Side-chain replacements in a nanobody designed against a bacterial alpha/beta hydrolase

The surface that the nanobody covers on its target, a bacterial alpha/beta hydrolase family protein, spans two helical segments, nearby strands and adjoining loops. All structures and outcomes below come from computed predictions, and none reflects a measured affinity.

Target sequence: MTDVIFVHGALVRDGAWWWRPTADLLEARAGLRSRALALPSCGETADPGRASDPASPRSAPAADAPPAPGLVEDAAALRRLLDDVEDDVVVVAHSYGGTVVAEAGRHPAVARLLLVSSYLPDVGATQASLLADEPDPVAIGDAGGGLLALEGHDAGSFGARFLQDADPVVQREAWSRVTGQSAGAFVTPTTAAGWQGVDSTYLVCADDRSTTPELQRRHAARATRSVELPTGHHPFVTRPDLVAEQVLARRS

Starting nanobody sequence: QVQLQESGGGLVQAGGSLRLSCAASGHIRGIFDVGWFRQAPGKEREFVGAIETVVGLKSYADSVKDRFTISRDNAKNTVYLEMNNLKPEDTAVYYCAASENFLPPDYKEEAWDYWGQGTQVTVSS

Here is the predicted structure of the unmutated complex.
């Protein structure tokens, strides 16, 4: 029985690593079982722990190869996972993960959403258009072969912007999991708004240096409720206790 | 309320290179695509290439792939078309265009909201 499904954000791999501290607390405190989705657009495989060099984006596919998996395939992967579980699942989505939830559409297995520094887009939005609402968006560029990659960072600057509230070991571990991602994740418009009509809690990361609290609060206004956390962009890594508390909170 | 100004056109010998510029002004934060089109005498205007302004995704027409490169300078709000190994059939008026909508990959002319006046490129043999 699966109680929680985790959906990771853009430009990262090894989704289970990101959610492990929170998943462990949910199991220890309440016996909840969880699954971490591995997004196809990030090149995720069934072999967790296979690393790619974040400073060297994944190799582009051959010019005549089929298009790399994008938003549509990410959403299909979420739907397939939801089809395989029983009712009353909590979906926890981070950042781009909210756009995946939106594209996946309404699903009867989903009881609640927990949105962590994430998006609740209207139909027709692209992830690129959502990023454009920032005054200083995270720099992303064309890495060739249909892939996009994080630009202008090394381990230190990535840690300072995305994980300033984590210790340096965690920052380096996170940096090793940054990867290229299919452009289709960013430039394909949504065709559904799967967050509409679903009970949701938005976790505003008040010290977030990549998705500003101001943009987060605009999306939070679309959720059923919101809670502000004193964290950077990744509270499920740095304050998993606060995220677990919100998963366990009773709906009012 | 967006203005586009092309520059850099001119006469060049076959095999040569030229760099076009498209400077944008006005309410440019709502612009998601900037593209280049061209129109040879007696022909329909055709897509050359485009750049998505937020994540930098680039697209090119097959006829110019590997010879033309699009780049941008966000500090100057300018998009460039670097044209290398020019051929007489590249002779055309080149137009810069911009869109407030995220465009599908076919880049149909009617989906573009703003257009420049065009700049002449002439490639002599």
């Amino acid at each position: 029985m699966t109680d929680v499904i985790f959906v990771h954000g853009a430009l990262v791999r090894d989704g289970a690593w990101w959610w492990r501290p929170t998943a462990d607390l949910l199991e220890a405190r309440a016996g909840l079982r969880s699954r971490a989705l591995a997004l196809p657009s990030c090149g995720e495989t069934a072999d967790p722990g296979r690393a790619s060099d974040p400073a060297s984006p994944r190799s582009a596919p051959a010019a005549d190869a089929p298009p790399a998996p994008g938003l549509v395939e990410d959403a299909a992967a979420l739907r397939r996972l939801l089809d395989d579980v029983e009712d009353d699942v909590v979906v926890v989505a981070h950042s781009y993960g909210g756009t995946v939830v939106a594209e996946a559409g309404r699903h009867p297995a989903v009881a609640r959403l927990l949105l962590v520094s994430s998006y609740l887009p209207d139909v027709g939005a692209t992830q690129a258009s959502l990023l454009a609402d920032e005054p200083d968006p995270v720099a992303i560029g064309d890495a060739g072969g249909g892939l996009l990659a994080l630009e202008g960072h090394d381990a230190g600057s990535f840690g300072a912007r995305f994980l300033q509230d984590a210790d340096p070991v965690v920052q380096r571990e996170a940096w090793s999991r940054v990867t290229g991602q299919s452009a289709g994740a960013f430039v394909t418009p949504t065709t559904a708004a799967g967050w509409q009509g679903v009970d949701s809690t938005y976790l505003v990361c008040a010290d977030d240096r990549s998705t500003t609290p101001e943009l987060q609060r605009r999306h939070a206004a679309r959720a059923t409720r919101s809670v502000e956390l004193p964290t950077g962009h990744h509270p499920f890594v740095t304050r998993p206790d606060l995220v677990a508390e919100q998963v366990l909170a009773r709906r009012s | 309320q967006v203005q586009l100004q092309e520059s850099g056109g001119g006469l060049v010998q076959a095999g040569g290179s030229l760099r076009l510029s498209c400077a944008a002004s006005g309410h440019i934060r709502g612009i998601f695509d900037v593209g280049w089109f061209r129109q040879a005498p007696g022909k329909e205007r055709e897509f050359v290439g485009a750049i998505e302004t937020v994540v930098g995704l680039k697209s090119y027409a097959d006829s110019v792939k590997d010879r033309f490169t699009i780049s941008r300078d966000n500090a100057k709000n300018t998009v460039y078309l670097e044209m290398n190994n020019l051929k007489p059939e590249d002779t055309a008026v080149y137009y810069c265009a911009a869109s407030e909508n995220f465009l599908p990959p076919d880049y149909k002319e009617e989906a573009w909201d703003y257009w420049g006046q065009g700049t002449q490129v002439t490639v002599s043999s």

Residues are numbered sequentially along each chain, without an antibody numbering scheme. Each variant is built from and compared with the best design so far, called the reference. The first reference is the 125-residue starting nanobody, which the model cannot place reliably on the target.

L103->D replaces a CDR3 leucine that has no assignable contacts. Predicted binding is weaker, and the leucine stays. The variant also lacks a dependable pose, so contacts cannot explain the cost of adding a negative charge here.

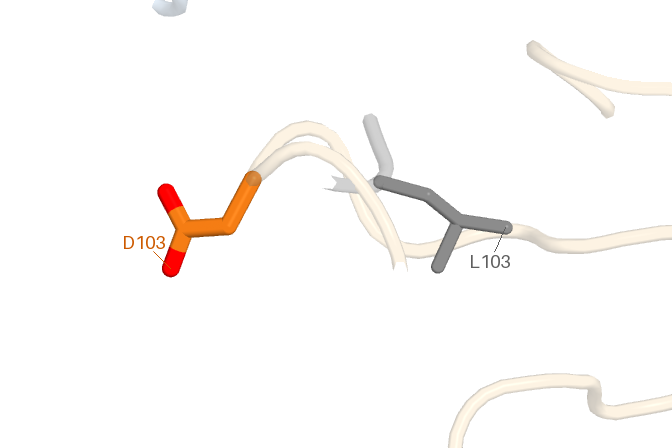
Close-up of L103->D, with the earlier binder overlaid on the variant's pose, the old side chain gray, the new one orange and no target residue (blue in other close-ups) near enough to draw. Here and below, any dashes link polar atoms that lie close in one sampled model; the discussion ignores those that don't recur across predictions.

E100->L makes the opposite kind of change in CDR3, putting a hydrophobic side chain in place of an acidic one whose partners are unknown. This variant underperforms in silico and is dropped. Its placement remains uncertain, leaving no structural explanation.

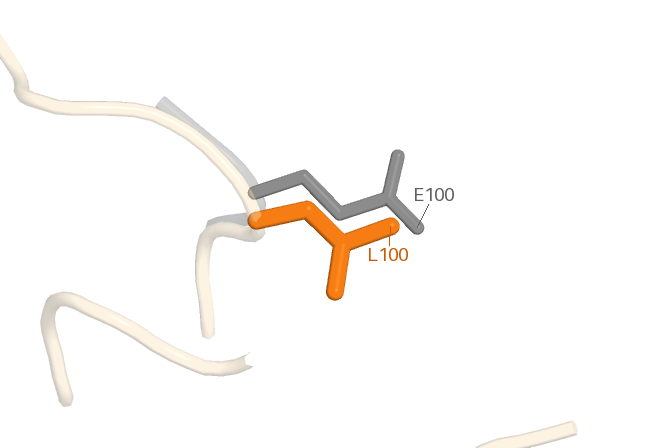
Close-up of E100->L, with no target residue near enough to draw.

V55->I adds one carbon to a CDR2 valine, again without known contacts. By the model, the variant is less likely to bind, and the starting design remains the reference. The extra bulk alone does not produce a well-defined complex.

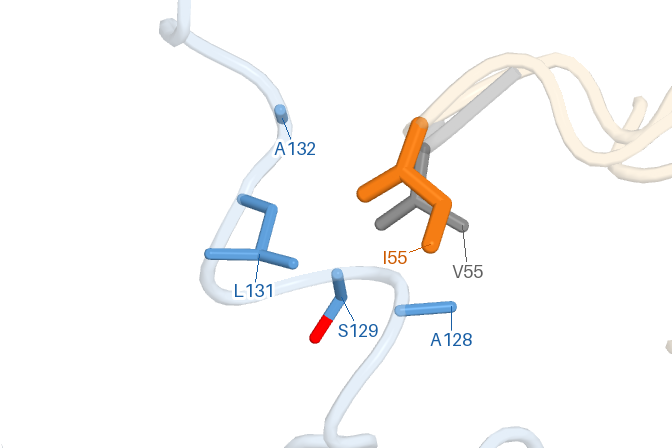
V55->I near target A128, S129, L131 and A132, with the earlier binder overlaid on the variant's pose.

E52->I exchanges a CDR2 glutamate, which has no established partner, for a branched nonpolar residue. Predicted binding is stronger, and this variant becomes the reference. The nanobody now takes up a defined position, with I52 resting against target V187. A likely reason is that isoleucine can sit on this hydrophobic surface, whereas glutamate would have to shed water with nothing to offset its charge.

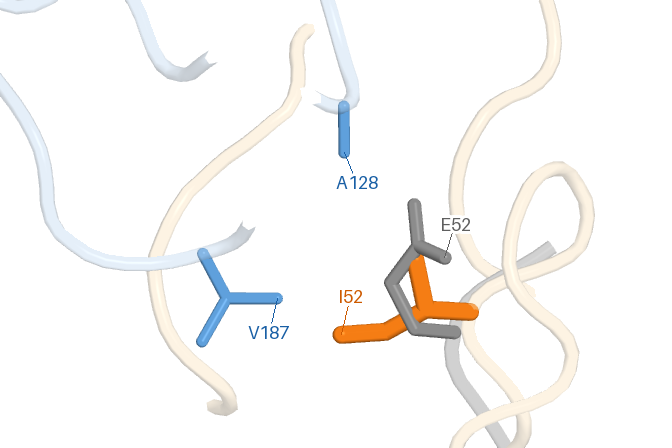
E52->I with target A128 and V187.

I52->L + G56->P alters two CDR2 positions. In the reference, I52 meets target V187, while G56 only grazes target I140 and D142. The pair is predicted to destabilize the complex severely and is discarded. No reliable pose remains. Proline may forbid a backbone shape that glycine allows, or leucine's different branching may fit poorly, but the two effects cannot be separated.

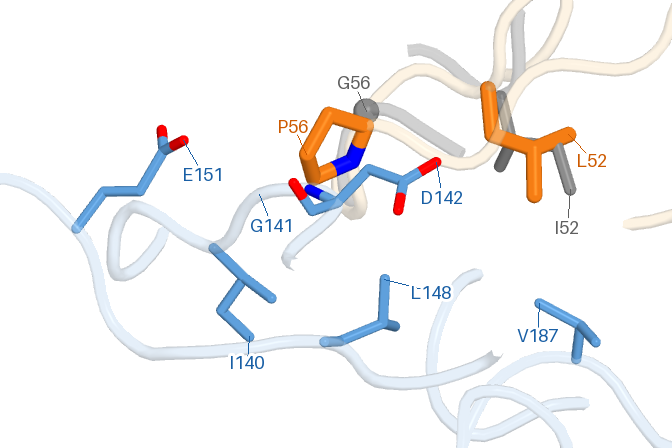
I52->L + G56->P overlaid on the reference pose, with target residues including I140, D142, L148 and V187.

V55->T + P104->L changes a CDR2 valine that lies against target I140 and L148, along with a CDR3 proline that has no consistent target contact. Predicted binding is far weaker, so neither replacement is kept. The model no longer settles on a binding position. Threonine may put a hydroxyl among nonpolar side chains, and losing proline may loosen CDR3. Either or both could be responsible.

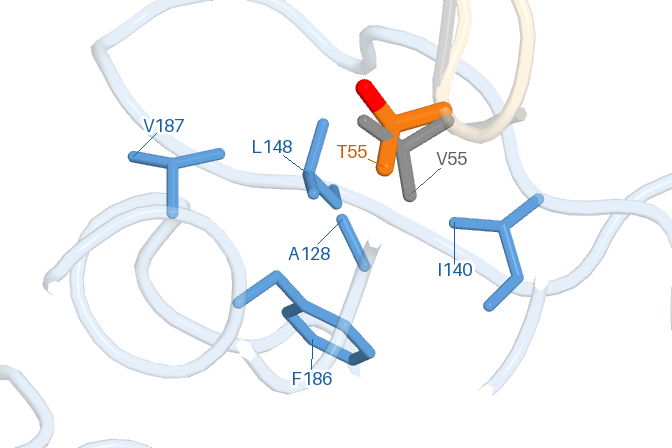
V55->T overlaid on the reference pose, with target A128, I140, L148, F186 and V187.

P104->V changes only that proline, which makes no persistent contact with the target. The variant is much less likely to bind, by the model, and P104 is retained. The defined pose disappears. Lost contacts do not account for this, which suggests that the proline ring matters by restricting the CDR3 backbone.

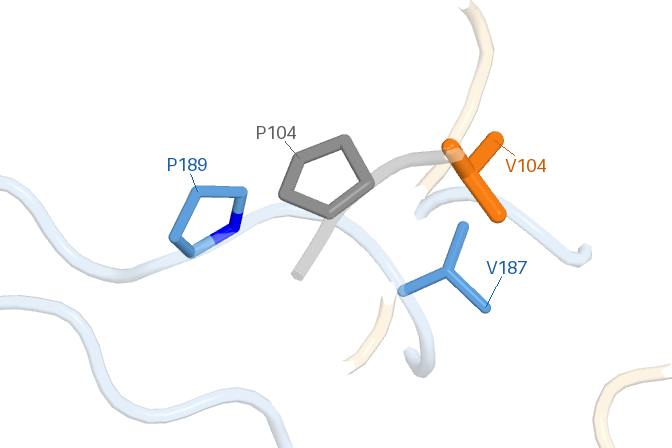
P104->V overlaid on the reference pose, with target V187 and P189.

V55->I + F102->K enlarges the valine touching target I140 and L148 and replaces a CDR3 phenylalanine lying against target T126 and V187. Together they are predicted to boost binding, and both join I52 in the new reference. I55 keeps the valine's partners and also reaches target A128 and F186. K102 contacts target S129 and forms a salt bridge with target D133. Fuller hydrophobic packing and charge pairing are both plausible contributors, but neither is isolated. Since V55->I alone underperforms in the starting design, any benefit from it appears to depend on other residues, such as I52 or K102.

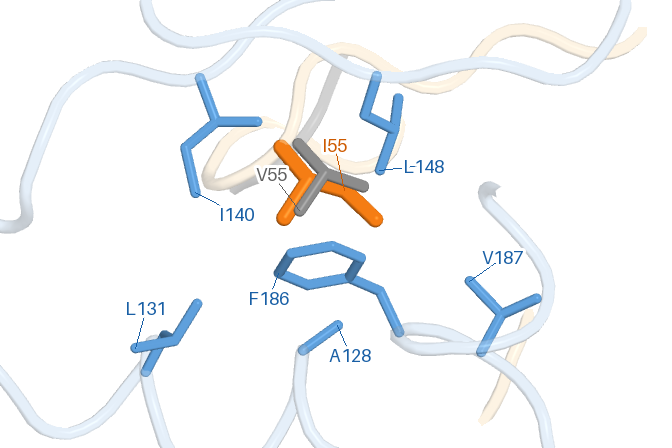
V55->I with target A128, L131, I140, L148, F186 and V187.

P104->V is next applied to this reference, in which the proline rests on target T126. The replacement is predicted to diminish binding sharply and is not carried forward. The variant has no dependable pose. Valine is nonpolar and close to proline in size, so its poor showing in both backgrounds points to loop geometry as the probable cause.

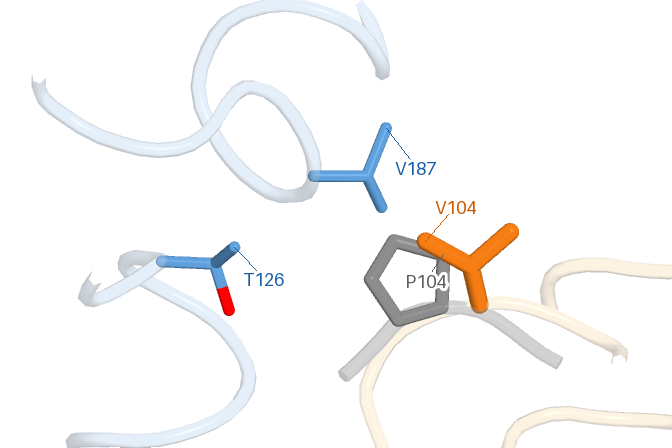
P104->V overlaid on the reference pose, with target T126 and V187.

K58->A shortens a CDR2 lysine that makes only marginal contact with target D142. Predicted binding becomes much weaker, and the lysine stays. The model cannot place the alanine variant with confidence. So slight a contact hardly explains the loss, although attraction between lysine and the acidic D142 could help orient the loop without tight packing.

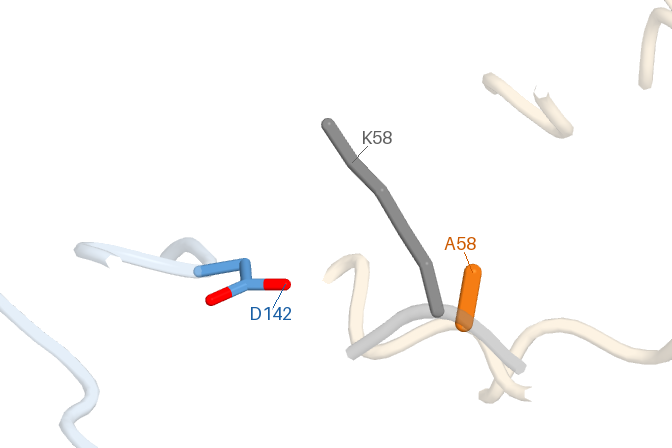
K58->A with target D142.

I55->K puts a charged side chain where isoleucine touches target A128, I140, L148 and F186. The variant underperforms by a wide margin in silico, leaving the reference unchanged. No well-defined complex emerges, probably because this nonpolar patch offers nothing to compensate for burying a lysine's charge.

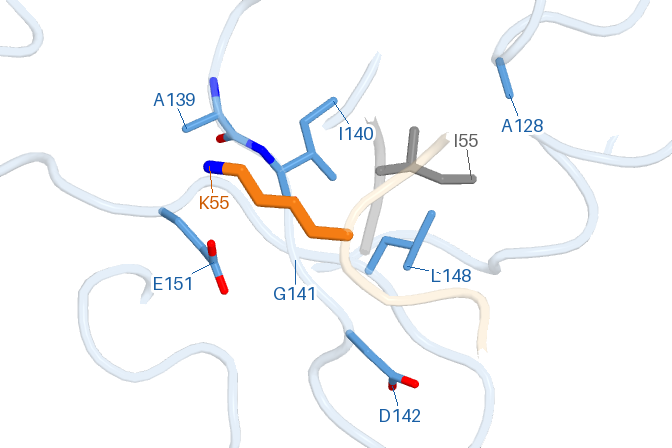
I55->K overlaid on the reference pose, with target residues including A128, I140, D142 and L148.

F32->V + L57->F removes an aromatic ring from CDR1 and adds one to CDR2. In the reference, F32 covers target A128, S129 and A132, and L57 meets target L148, A183 and V187. Predicted binding is essentially unchanged, and the reference is kept. V32 touches only target S129, while F57 retains target L148 and A183. Elsewhere, binder L103 gains contact with target V187, and binder R29 forms a salt bridge with target E214 but also approaches the like-charged target R218. Binder V54, I55 and K102 lose contact with target P137, A128 and S129, respectively. These gains and losses may roughly cancel.

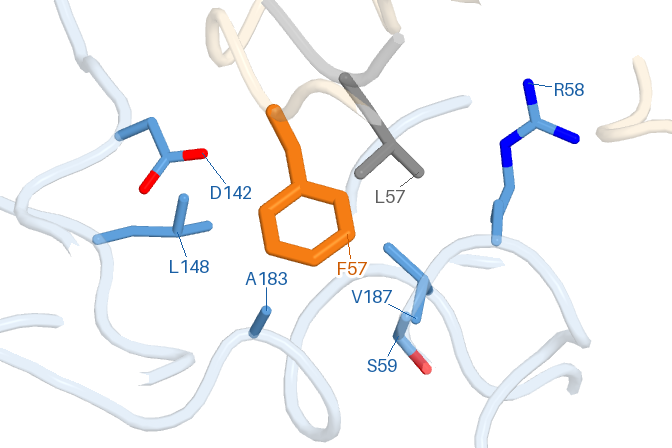
L57->F with target R58, S59, D142, L148, A183 and V187.

I52->K replaces an isoleucine that, in the current reference, only brushes target V187. The change is predicted to destabilize the complex greatly, and I52 is retained. The nanobody's placement becomes uncertain. With both glutamate and lysine faring worse than isoleucine, this position seems to disfavor charge of either sign, even where its direct contact is light.

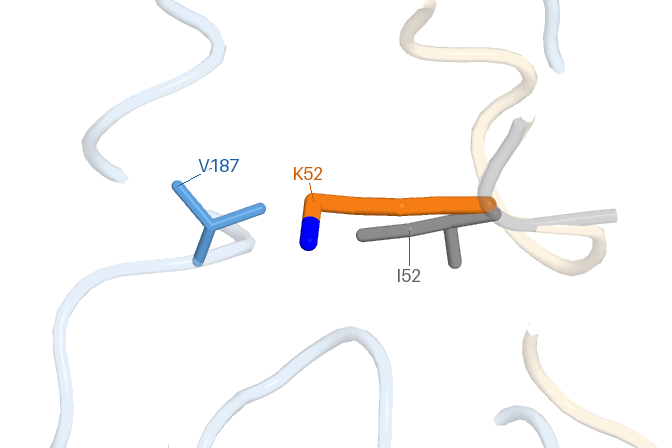
I52->K overlaid on the reference pose, with target V187.

T53->M puts a longer, flexible, nonpolar side chain in place of a CDR2 threonine with no consistent target contact. Predicted binding is far stronger, and the variant becomes the reference. M53 has no regular partner on the target either. Nearby, binder K58 gains a backbone hydrogen bond to target D142, while binder V54 loses contact with target P137. The methionine may act indirectly by shifting CDR2, since its own contacts do not explain the gain.

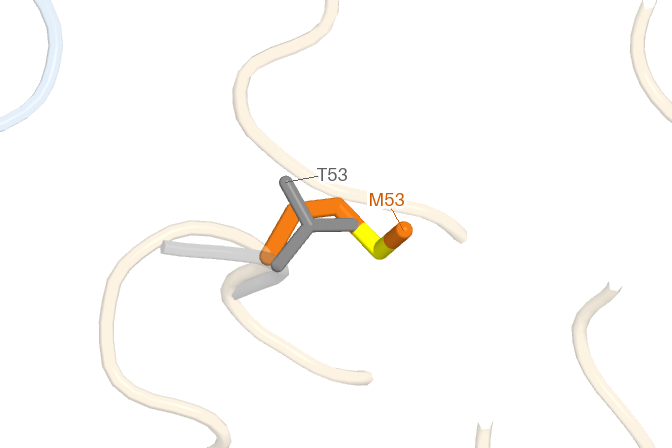
Close-up of T53->M, with no target residue near enough to draw.

The best design overall carries E52->I + T53->M + V55->I + F102->K. It far outperforms the starting nanobody in silico, although confidence in its predicted interface is only moderate.

Final nanobody sequence: QVQLQESGGGLVQAGGSLRLSCAASGHIRGIFDVGWFRQAPGKEREFVGAIIMVIGLKSYADSVKDRFTISRDNAKNTVYLEMNNLKPEDTAVYYCAASENKLPPDYKEEAWDYWGQGTQVTVSS

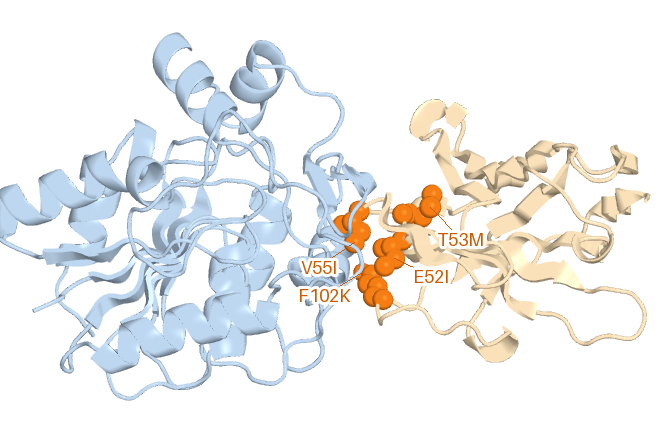
The whole final complex, with the target pale blue, the binder pale orange and the side chains that differ from the start as orange spheres.

For this target, the predictions favor a hydrophobic CDR2 flanked by positive charges. At the center, binder I55 covers target A128, I140, L148 and F186. Binder V54 extends this nonpolar contact over target A128, L131 and A132, and binder L57 over target L148 and A183. At the edges, binder lysines K58 and K102 meet target D142 and D133, respectively. Binder F32 lies along the helix bearing target A128, S129 and A132, although valine is tolerated there when paired with phenylalanine at binder position 57.

The predictions also favor binder residues with little direct contact: isoleucine at 52, methionine at 53 and proline at 104, the last two perhaps through loop shape. They argue against charge at 52, lysine at 55, alanine at 58 and valine at 104. The pairs I52->L + G56->P and V55->T + P104->L are also disfavored, as are L103->D and E100->L in the starting background.